The starting design was a 118-residue nanobody modelled against a DUF4248 domain-containing protein from Parabacteroides. It sat on a patch of helices and loops, with CDR2 along the target's C-terminal stretch and CDR3 against a pair of aromatic side chains.

Target sequence: MEETRNYTRVWAFYELALCYFPESTPKVASEKLRRWINESGNLKDKLLALDWKPGKKLLTPRQSTCIFDHLGEP

Starting nanobody: QVQLVESGGGLVQPGGSLRLSCAASGFTLRNYNVNWYRQVPGQGLEWVTSINYRGSTWYADSVKGRFTVSRDNPKSTVSLQMNSLKPEDTGVYYCMARAVRSPDDKHWGQGTQVTVSS

Predicted starting complex, target first:
């Protein structure tokens, strides 16, 4: 139970990327996460339907949850 | 030796069914998300379906309701059940496994041909 945390909040995109790629710089981590989203089935399309824009710096709780559902939690 | 291999392709009439398999050897699929793509000659790869490491699934609109992806982690396999096949489903089907938390750690299979023809 304690391994499952509530990730329902606003995330900075680079903040979330660093959780997946903690040894990268924020810029590199963000580029890796962006590439991963583009390469993961219909994830980008689902994010766009949740009003995500590829250049936006913040993720809404719905957008971040969508990422976690597809890629797994960091 | 690390390897990902597709099997189960073949020739089938419209409306028929096939079951593809994607098997890992030299590694286990437990911490991998697995994706199926298909390729029609002269066109790019089209994403078909995905299953993540926890078993959640996603489908392209063109295959929803007809295709079902599943995984068997002890056997290191992912299966794709394809029902109600149409000629537009014809193509070479590839599976690709991508490690959770290490997205550059990915493996492609060599592909299996599916042909749907009268």
């Amino acid at each position: 139970m304690e391994e499952t945390r509530n990730y329902t909040r606003v995330w900075a995109f680079y903040e979330l990327a660093l959780c997946y790629f903690p040894e990268s710089t924020p810029k590199v981590a963000s580029e890796k996460l962006r590439r991963w989203i583009n390469e993961s089935g219909n994830l980008k399309d689902k994010l766009l339907a949740l009003d995500w824009k590829p250049g936006k710096k913040l993720l809404t709780p719905r957008q971040s949850t969508c990422i976690f559902d597809h890629l797994g939690e960091p | 030796q690390v390897q990902l291999v597709e099997s189960g392709g073949g020739l089938v009439q419209p409306g028929g069914s096939l079951r593809l398999s994607c098997a890992a050897s030299g590694f286990t699929l437990r911490n991998y998300n697995v994706n199926w793509y298909r390729q029609v000659p002269g066109q790019g790869l089209e994403w078909v379906t995905s299953i993540n490491y926890r078993g959640s699934t996603w489908y392209a609109d063109s295959v929803k309701g007809r295709f079902t992806v599943s995984r068997d982690n002890p056997k290191s396999t992912v299966s794709l059940q394809m029902n109600s096949l149409k000629p537009e489903d014809t193509g070479v089907y590839y599976c690709m496994a991508r490690a959770v938390r290490s997205p550059d750690d990915k493996h492609w299979g060599q592909g299996t041909q599916v042909t749907v023809s009268s």

Residues are numbered sequentially along each chain, not by an antibody scheme, and target residues are always identified as such. Every structure here was computed, and every verdict on binding is a prediction from a modelled interface rather than a measurement.

In the binder's framework, Y37 hydrogen-bonded to the backbone of target E39, and W47 rested on target G41 and N42. In CDR2, N52 bonded to the backbone of target D69, Y53 lay on target G72, and W58 covered target K46, D69 and H70, hydrogen-bonding to the histidine. In CDR3, R98 leaned on target W36 and formed a salt bridge with target E39, R101 bonded to the backbone of target E73 and P74, and P103 sat against target F21 and W36. Each candidate was made from the best design so far, called the parent, and compared with it.

The first candidate carried R98W in CDR3, and predicted affinity decreased. Tryptophan could not reproduce the arginine's salt bridge with target E39, which may have mattered in this parent. The variant could not be placed reliably, so the ring's contacts were unknown, and the starting design remained the parent.

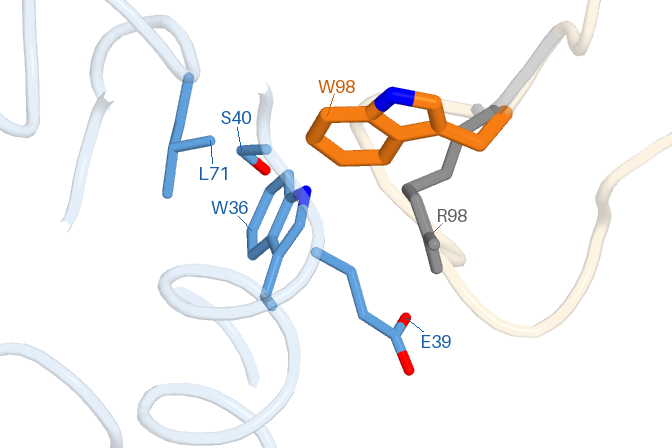
R98W, with the variant laid onto the parent's pose, shows the old side chain in gray, the new one in orange, and target W36, E39, S40 and L71 in blue. Throughout, dashed lines are the polar contacts of just the one model drawn; the text follows the consensus of the predictions, so the two can differ.

W58D in CDR2, together with S102N and P103V in CDR3, gave a better predicted binder. D58 exchanged the tryptophan's broad packing for a salt bridge with target K46. V103 kept the proline's aromatic partners and also reached target K32, while position 102 had no stable contact before or after. Elsewhere, N52 gained a hydrogen bond to the backbone of target H70, and V100 settled against target W36. Charge pairing and extra packing were both plausible contributors, but their effects could not be separated. All three mutations were carried forward.

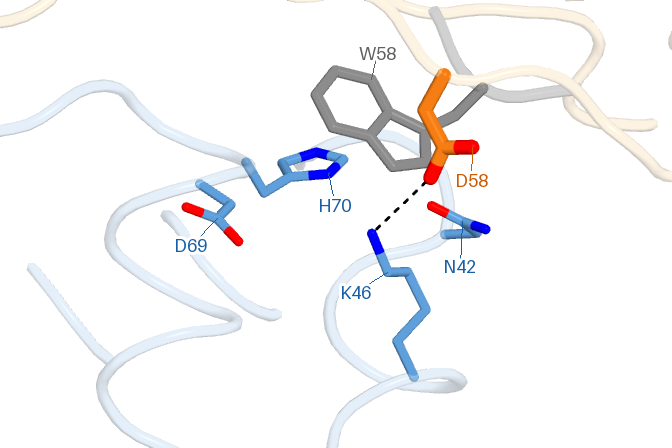
W58D is shown with target N42, K46, D69 and H70.

With Y53T in CDR2, predicted affinity decreased sharply. The tyrosine had lain on target G72 and hydrogen-bonded to the backbone of target E73. Glycine leaves the main chain exposed to a flat ring, and threonine was probably too short to cover it, although no dependable pose was available to confirm this.

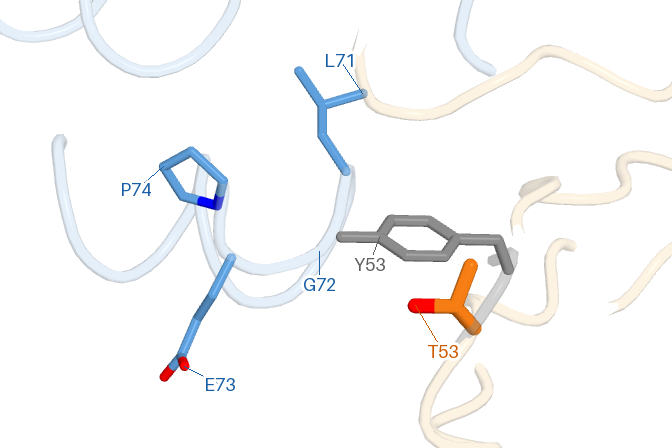
Y53T appears beside target L71, G72, E73 and P74.

The combination of D58G, V100I and V103P was predicted to be harmful. It removed the charge facing target K46, enlarged a side chain touching target W36, and restored proline where valine had met target F21, K32 and W36. The variant's position was uncertain, and no single mutation could be blamed.

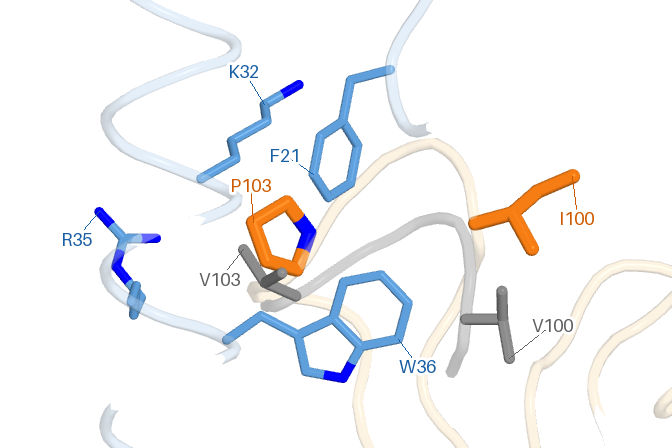
V103P and V100I are drawn with target F21, K32, R35 and W36.

N35A in CDR1, with R54G and D58S in CDR2, was predicted to be harmless, leaving the parent in place. N35 had only grazed target S40 and G41, as R54 had the target's last three residues, and neither replacement made a lasting contact. S58 traded the salt bridge with target K46 for a hydrogen bond to target H70, suggesting that another small polar residue could serve there.

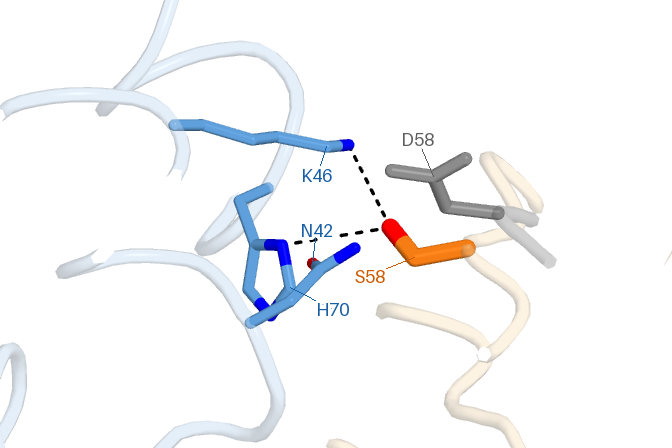
D58S is shown near target N42, K46 and H70.

M96F, at the base of CDR3, increased predicted affinity and was kept. Both methionine and phenylalanine only brushed target E39, so the contacts did not explain the gain. A stiffer side chain might have supported the loop from within the binder.

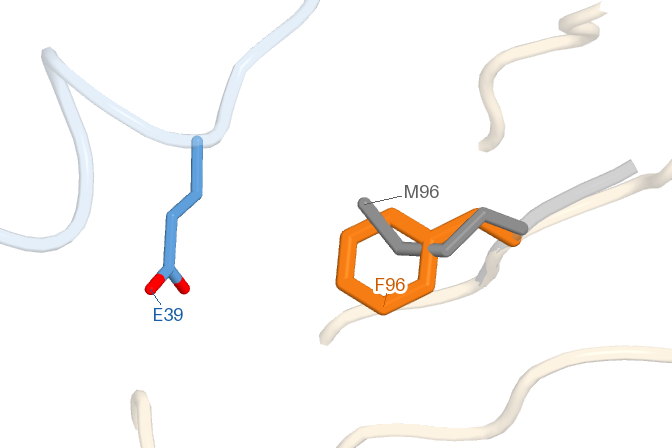
M96F is pictured with target E39.

A99N, also in CDR3, was predicted to be helpful and joined the parent. The alanine had made marginal contact with target W36, the asparagine found no consistent partner, and R101 lost a hydrogen bond to the backbone of target Y20. Nothing in these changes accounted for the improvement.

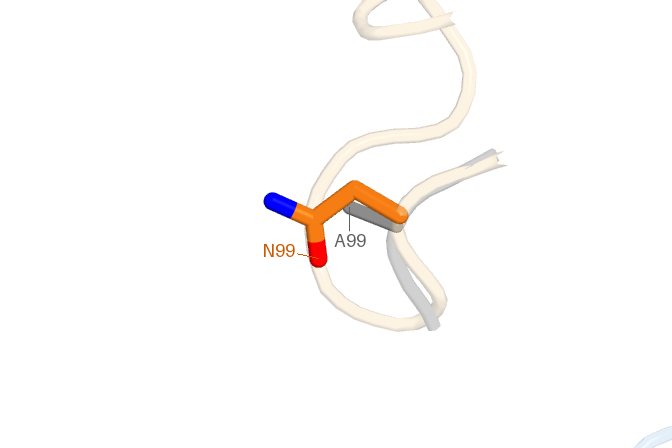
A99N is shown with no target residue close enough to draw.

The candidate with K106Y in CDR3 was a poorer predicted binder. Lysine had formed a salt bridge with target E39, whereas tyrosine did not stay in contact with the target. The simplest reading was that this acidic helix residue favored a positive partner.

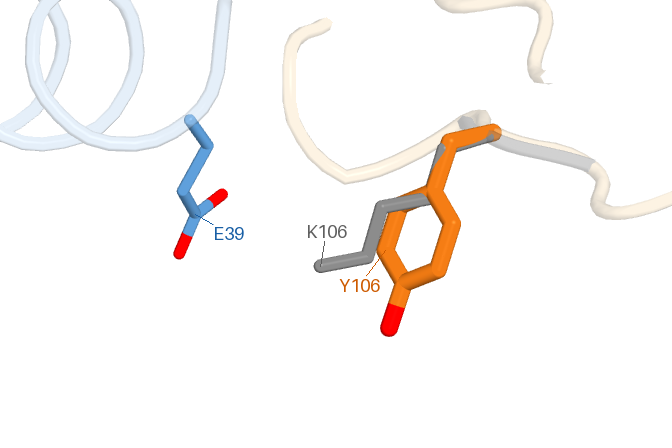
K106Y is drawn alongside target E39.

V103Y brought a large decrease in predicted affinity. Valine had fitted among target F21, K32 and W36, where rings and the hydrocarbon part of a lysine offered a nonpolar surface. Tyrosine was probably too large for that spot, though the model gave it no trustworthy placement.

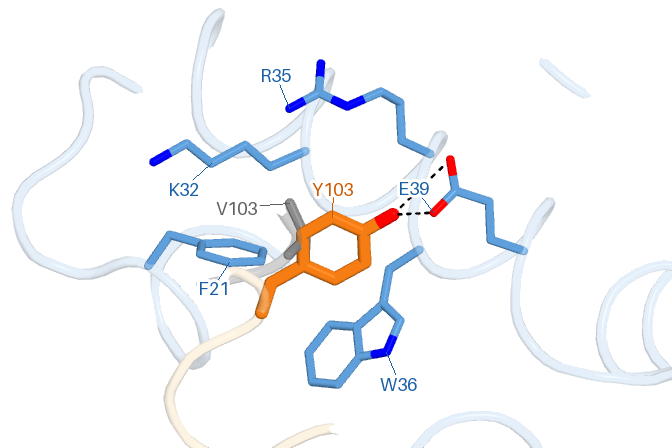
V103Y appears with target F21, K32, R35, W36 and E39.

R98W was then made in the current parent, and predicted affinity increased. The arginine had packed against target W36 and paired with target E39, but it also lay near the like charge of target R35. Tryptophan removed that likely repulsion and spread across target W36, S40, H70 and L71. Its neighbors adjusted: N35 gained a hydrogen bond to the backbone of target S40, N52 shifted from target H70 and L71 to G72, and V100 moved its packing from target W36 to Y20.

The mutation was kept, although the same change had been unfavorable in the starting design. The intervening mutations had perhaps positioned CDR3 to accept the ring, or the pairing of K106 with target E39 had made the arginine dispensable. A substitution's effect depended on the sequence around it.

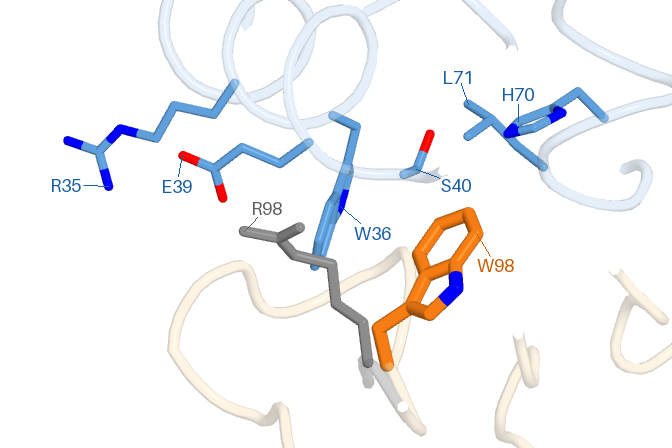
R98W is shown among target R35, W36, E39, S40, H70 and L71.

R54W in CDR2 was predicted to be very harmful. In this parent the arginine lay along target G72 and E73 and hydrogen-bonded to the backbone of target E73 and P74. Tryptophan retained only the packing on target G72, and N52 lost its own contact with that glycine. Arginine's reach and multiple donors seemed well suited to the oxygens at the chain's end. Glycine had been tolerated here in an earlier combination, but R54 had then been scarcely engaged.

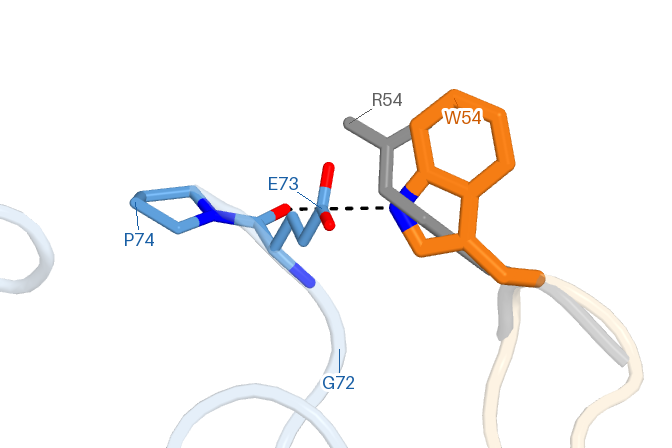
R54W is drawn beside target G72, E73 and P74.

V100F in CDR3 made a much poorer predicted binder. Phenylalanine preserved the valine's packing on target Y20 and L71 and its main-chain hydrogen bond to target W36, and it even reached target P74. However, R54 lost its bonds to target E73 and P74, and N52 left target G72. The larger ring apparently gained its contact at the expense of CDR2.

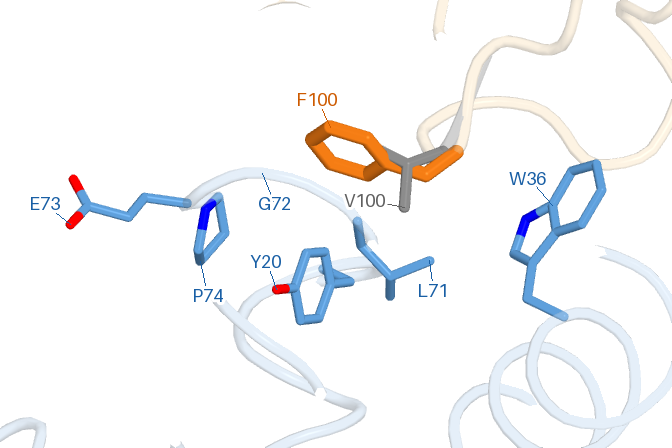
V100F appears with target Y20, W36, L71, G72, E73 and P74.

Predicted affinity decreased with W98E. Glutamate hydrogen-bonded to target W36, but it gave up the tryptophan's wide packing and placed a negative charge near target E39, both likely costs. Y37 regained its bond to the backbone of target E39 and N52 moved back to target H70 and L71, while N35 and D58 lost their bonds to target S40 and N42, respectively. With target R35 and E39 both nearby, either charge at position 98 had met a like-charged neighbor.

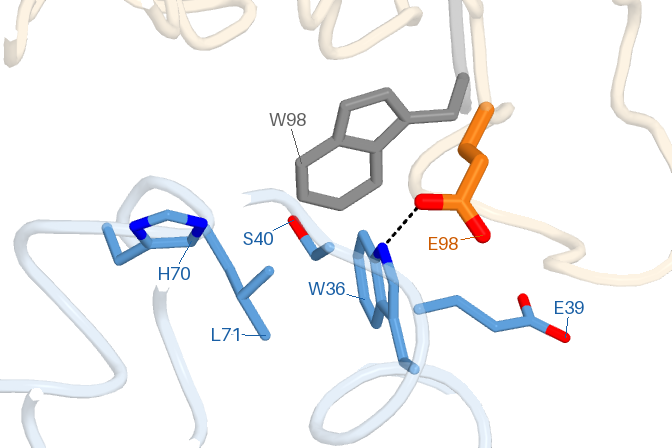
W98E is pictured with target W36, E39, S40, H70 and L71.

N35I, N52H and V103I, one in each CDR, together lowered predicted affinity greatly. The asparagines had bonded to the backbone of target S40 and D69, and the valine had nestled among target F21, K32, R35 and W36. Isoleucine's side chain cannot hydrogen-bond at position 35 and adds bulk at 103, while histidine alters the donor geometry at 52. Without a reliable pose, any of these remained a possible cause.

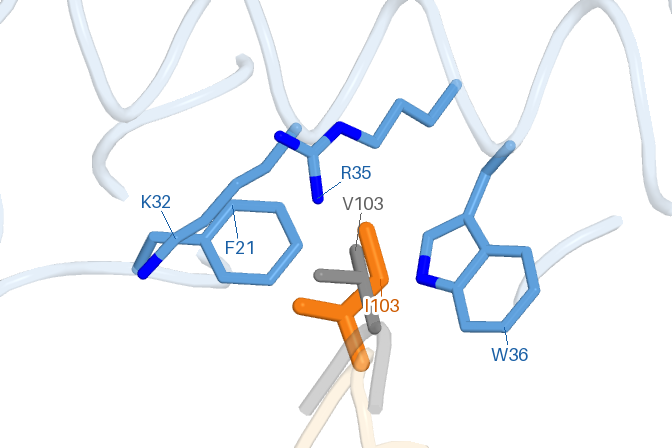
V103I, with the variant laid onto the parent's pose, is shown near target F21, K32, R35 and W36.

The CDR3 mutations V100L, N102V and K106R were jointly predicted to be strongly harmful. V100 had rested on target Y20 and L71, N102 had skimmed target F21 and W36, and K106 had paired with target E39. Leucine conserved the nonpolar character and arginine the charge, yet no convincing complex emerged. Shape may have mattered as well as chemical class, but the responsible change was not isolated.

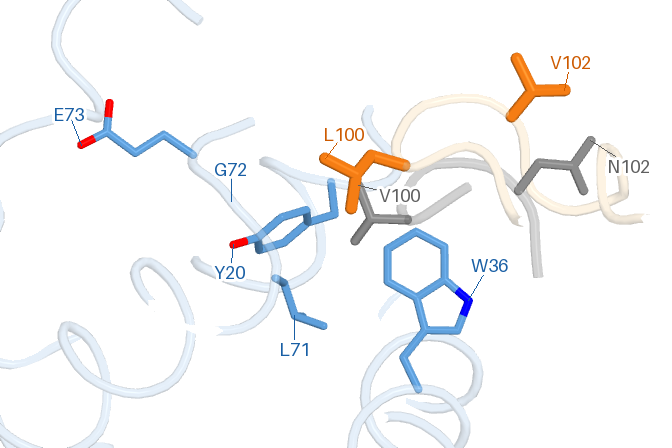
V100L and N102V are drawn with target Y20, W36, L71, G72 and E73.

Y53M produced a far poorer predicted binder. Methionine hardly reached target E73 and reproduced neither the tyrosine's hydrogen bond there nor its packing on target G72. N52 also lost target G72, and R54 lost its bonds to target E73 and P74. Taken with Y53T, this suggested that the tyrosine helped hold its CDR2 neighbors against the target's tail, a job that neither a short polar nor a flexible nonpolar residue could do.

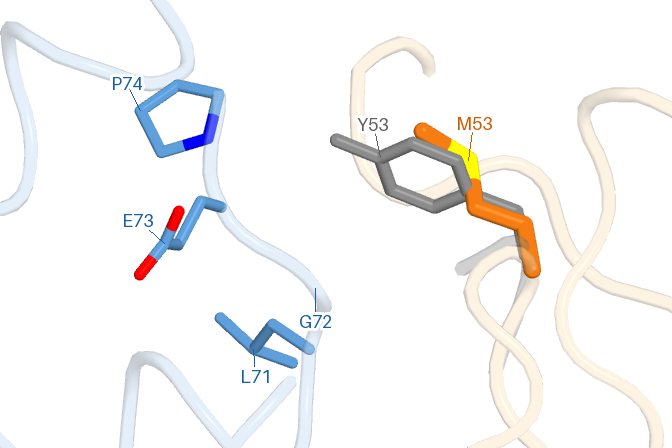
Y53M is shown next to target L71, G72, E73 and P74.

For N35R in CDR1, predicted affinity fell steeply. The asparagine had hydrogen-bonded to the backbone of target S40. Arginine can also donate hydrogen bonds, but it probably lacked room so close to this loop. Its own contacts could not be established.

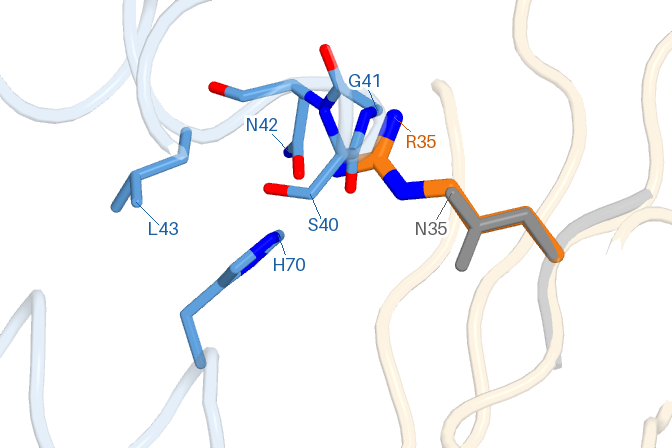
N35R, with the variant overlaid on the parent's pose, appears with target S40, G41, N42, L43 and H70.

D58W restored the starting residue and was predicted to be highly harmful. It removed a salt bridge with target K46 and a hydrogen bond to target N42, and it left the binding mode unresolved. This single reversal showed that aspartate was preferred to tryptophan in this parent, plausibly because a small acid matched those polar partners.

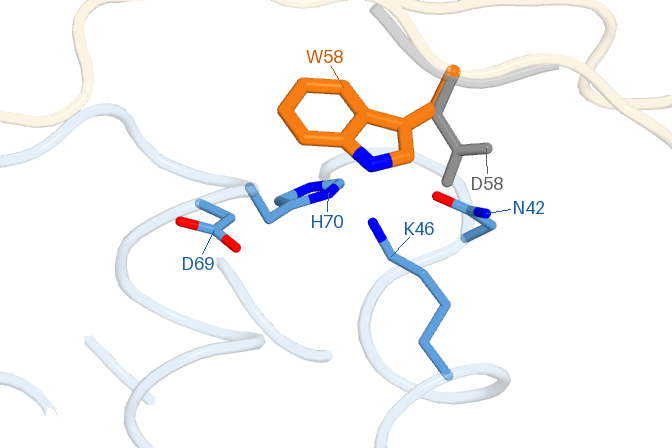
D58W, with the variant overlaid on the parent's pose, is drawn with target N42, K46, D69 and H70.

The candidate combining D58Y, W98R and V103P was a much poorer predicted binder. It gave up the aspartate paired with target K46, the tryptophan spanning target W36 and L71, and the valine beside target F21. No clear pose was found. The loss agreed with earlier results at these positions, although each mutation's share was unknown.

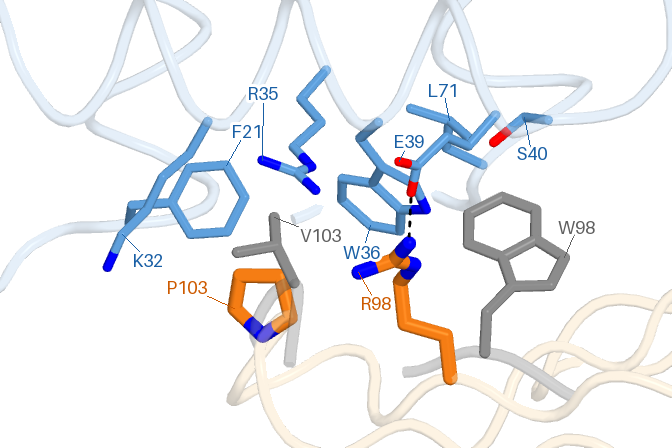
W98R and V103P are shown with target F21, K32, R35, W36, E39, S40 and L71.

The best design overall carried W58D, M96F, R98W, A99N, S102N and P103V, and it was a far better predicted binder than the start, with a confidently modelled interface.

Final nanobody: QVQLVESGGGLVQPGGSLRLSCAASGFTLRNYNVNWYRQVPGQGLEWVTSINYRGSTDYADSVKGRFTVSRDNPKSTVSLQMNSLKPEDTGVYYCFAWNVRNVDDKHWGQGTQVTVSS

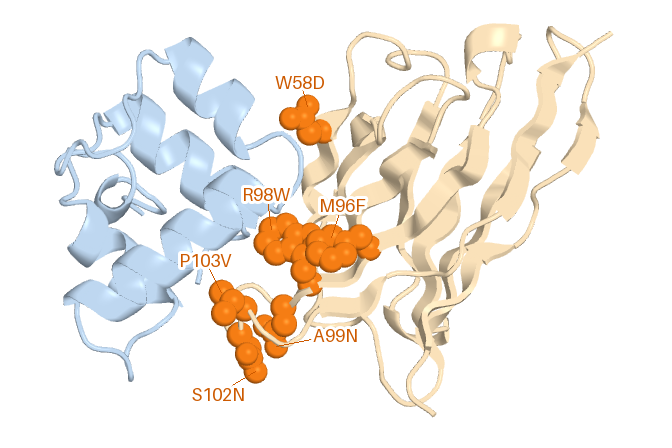
The whole final complex shows the target in pale blue and the binder in pale orange, with side chains that differ from the start as orange spheres.

Against this target, the predictions favor a nonpolar CDR3 surface around target W36. Tryptophan at 98 supplies its center, provided the other retained mutations are present. Compact valines flank it, V100 on target Y20 and L71, and V103 among target F21, K32, R35 and W36. F96 and N99 are also favored, for reasons the contacts do not reveal.

Around that center, the predictions favor side chains that engage the target's backbone: Y53 and R54 along the C-terminal tail, short asparagines at 33, 35 and 52 bonding to target L71, S40 and D69, and framework Y37 and W47 at target G41. Of these, N33, Y37 and W47 were never varied. A small polar residue suits position 58, with aspartate pairing with target K46, and lysine at 106 complements target E39. The changes to avoid are aromatic bulk at 54, 58, 100, 103 or 106, a long arginine at 35, an acid at 98, and loss of the tyrosine at 53.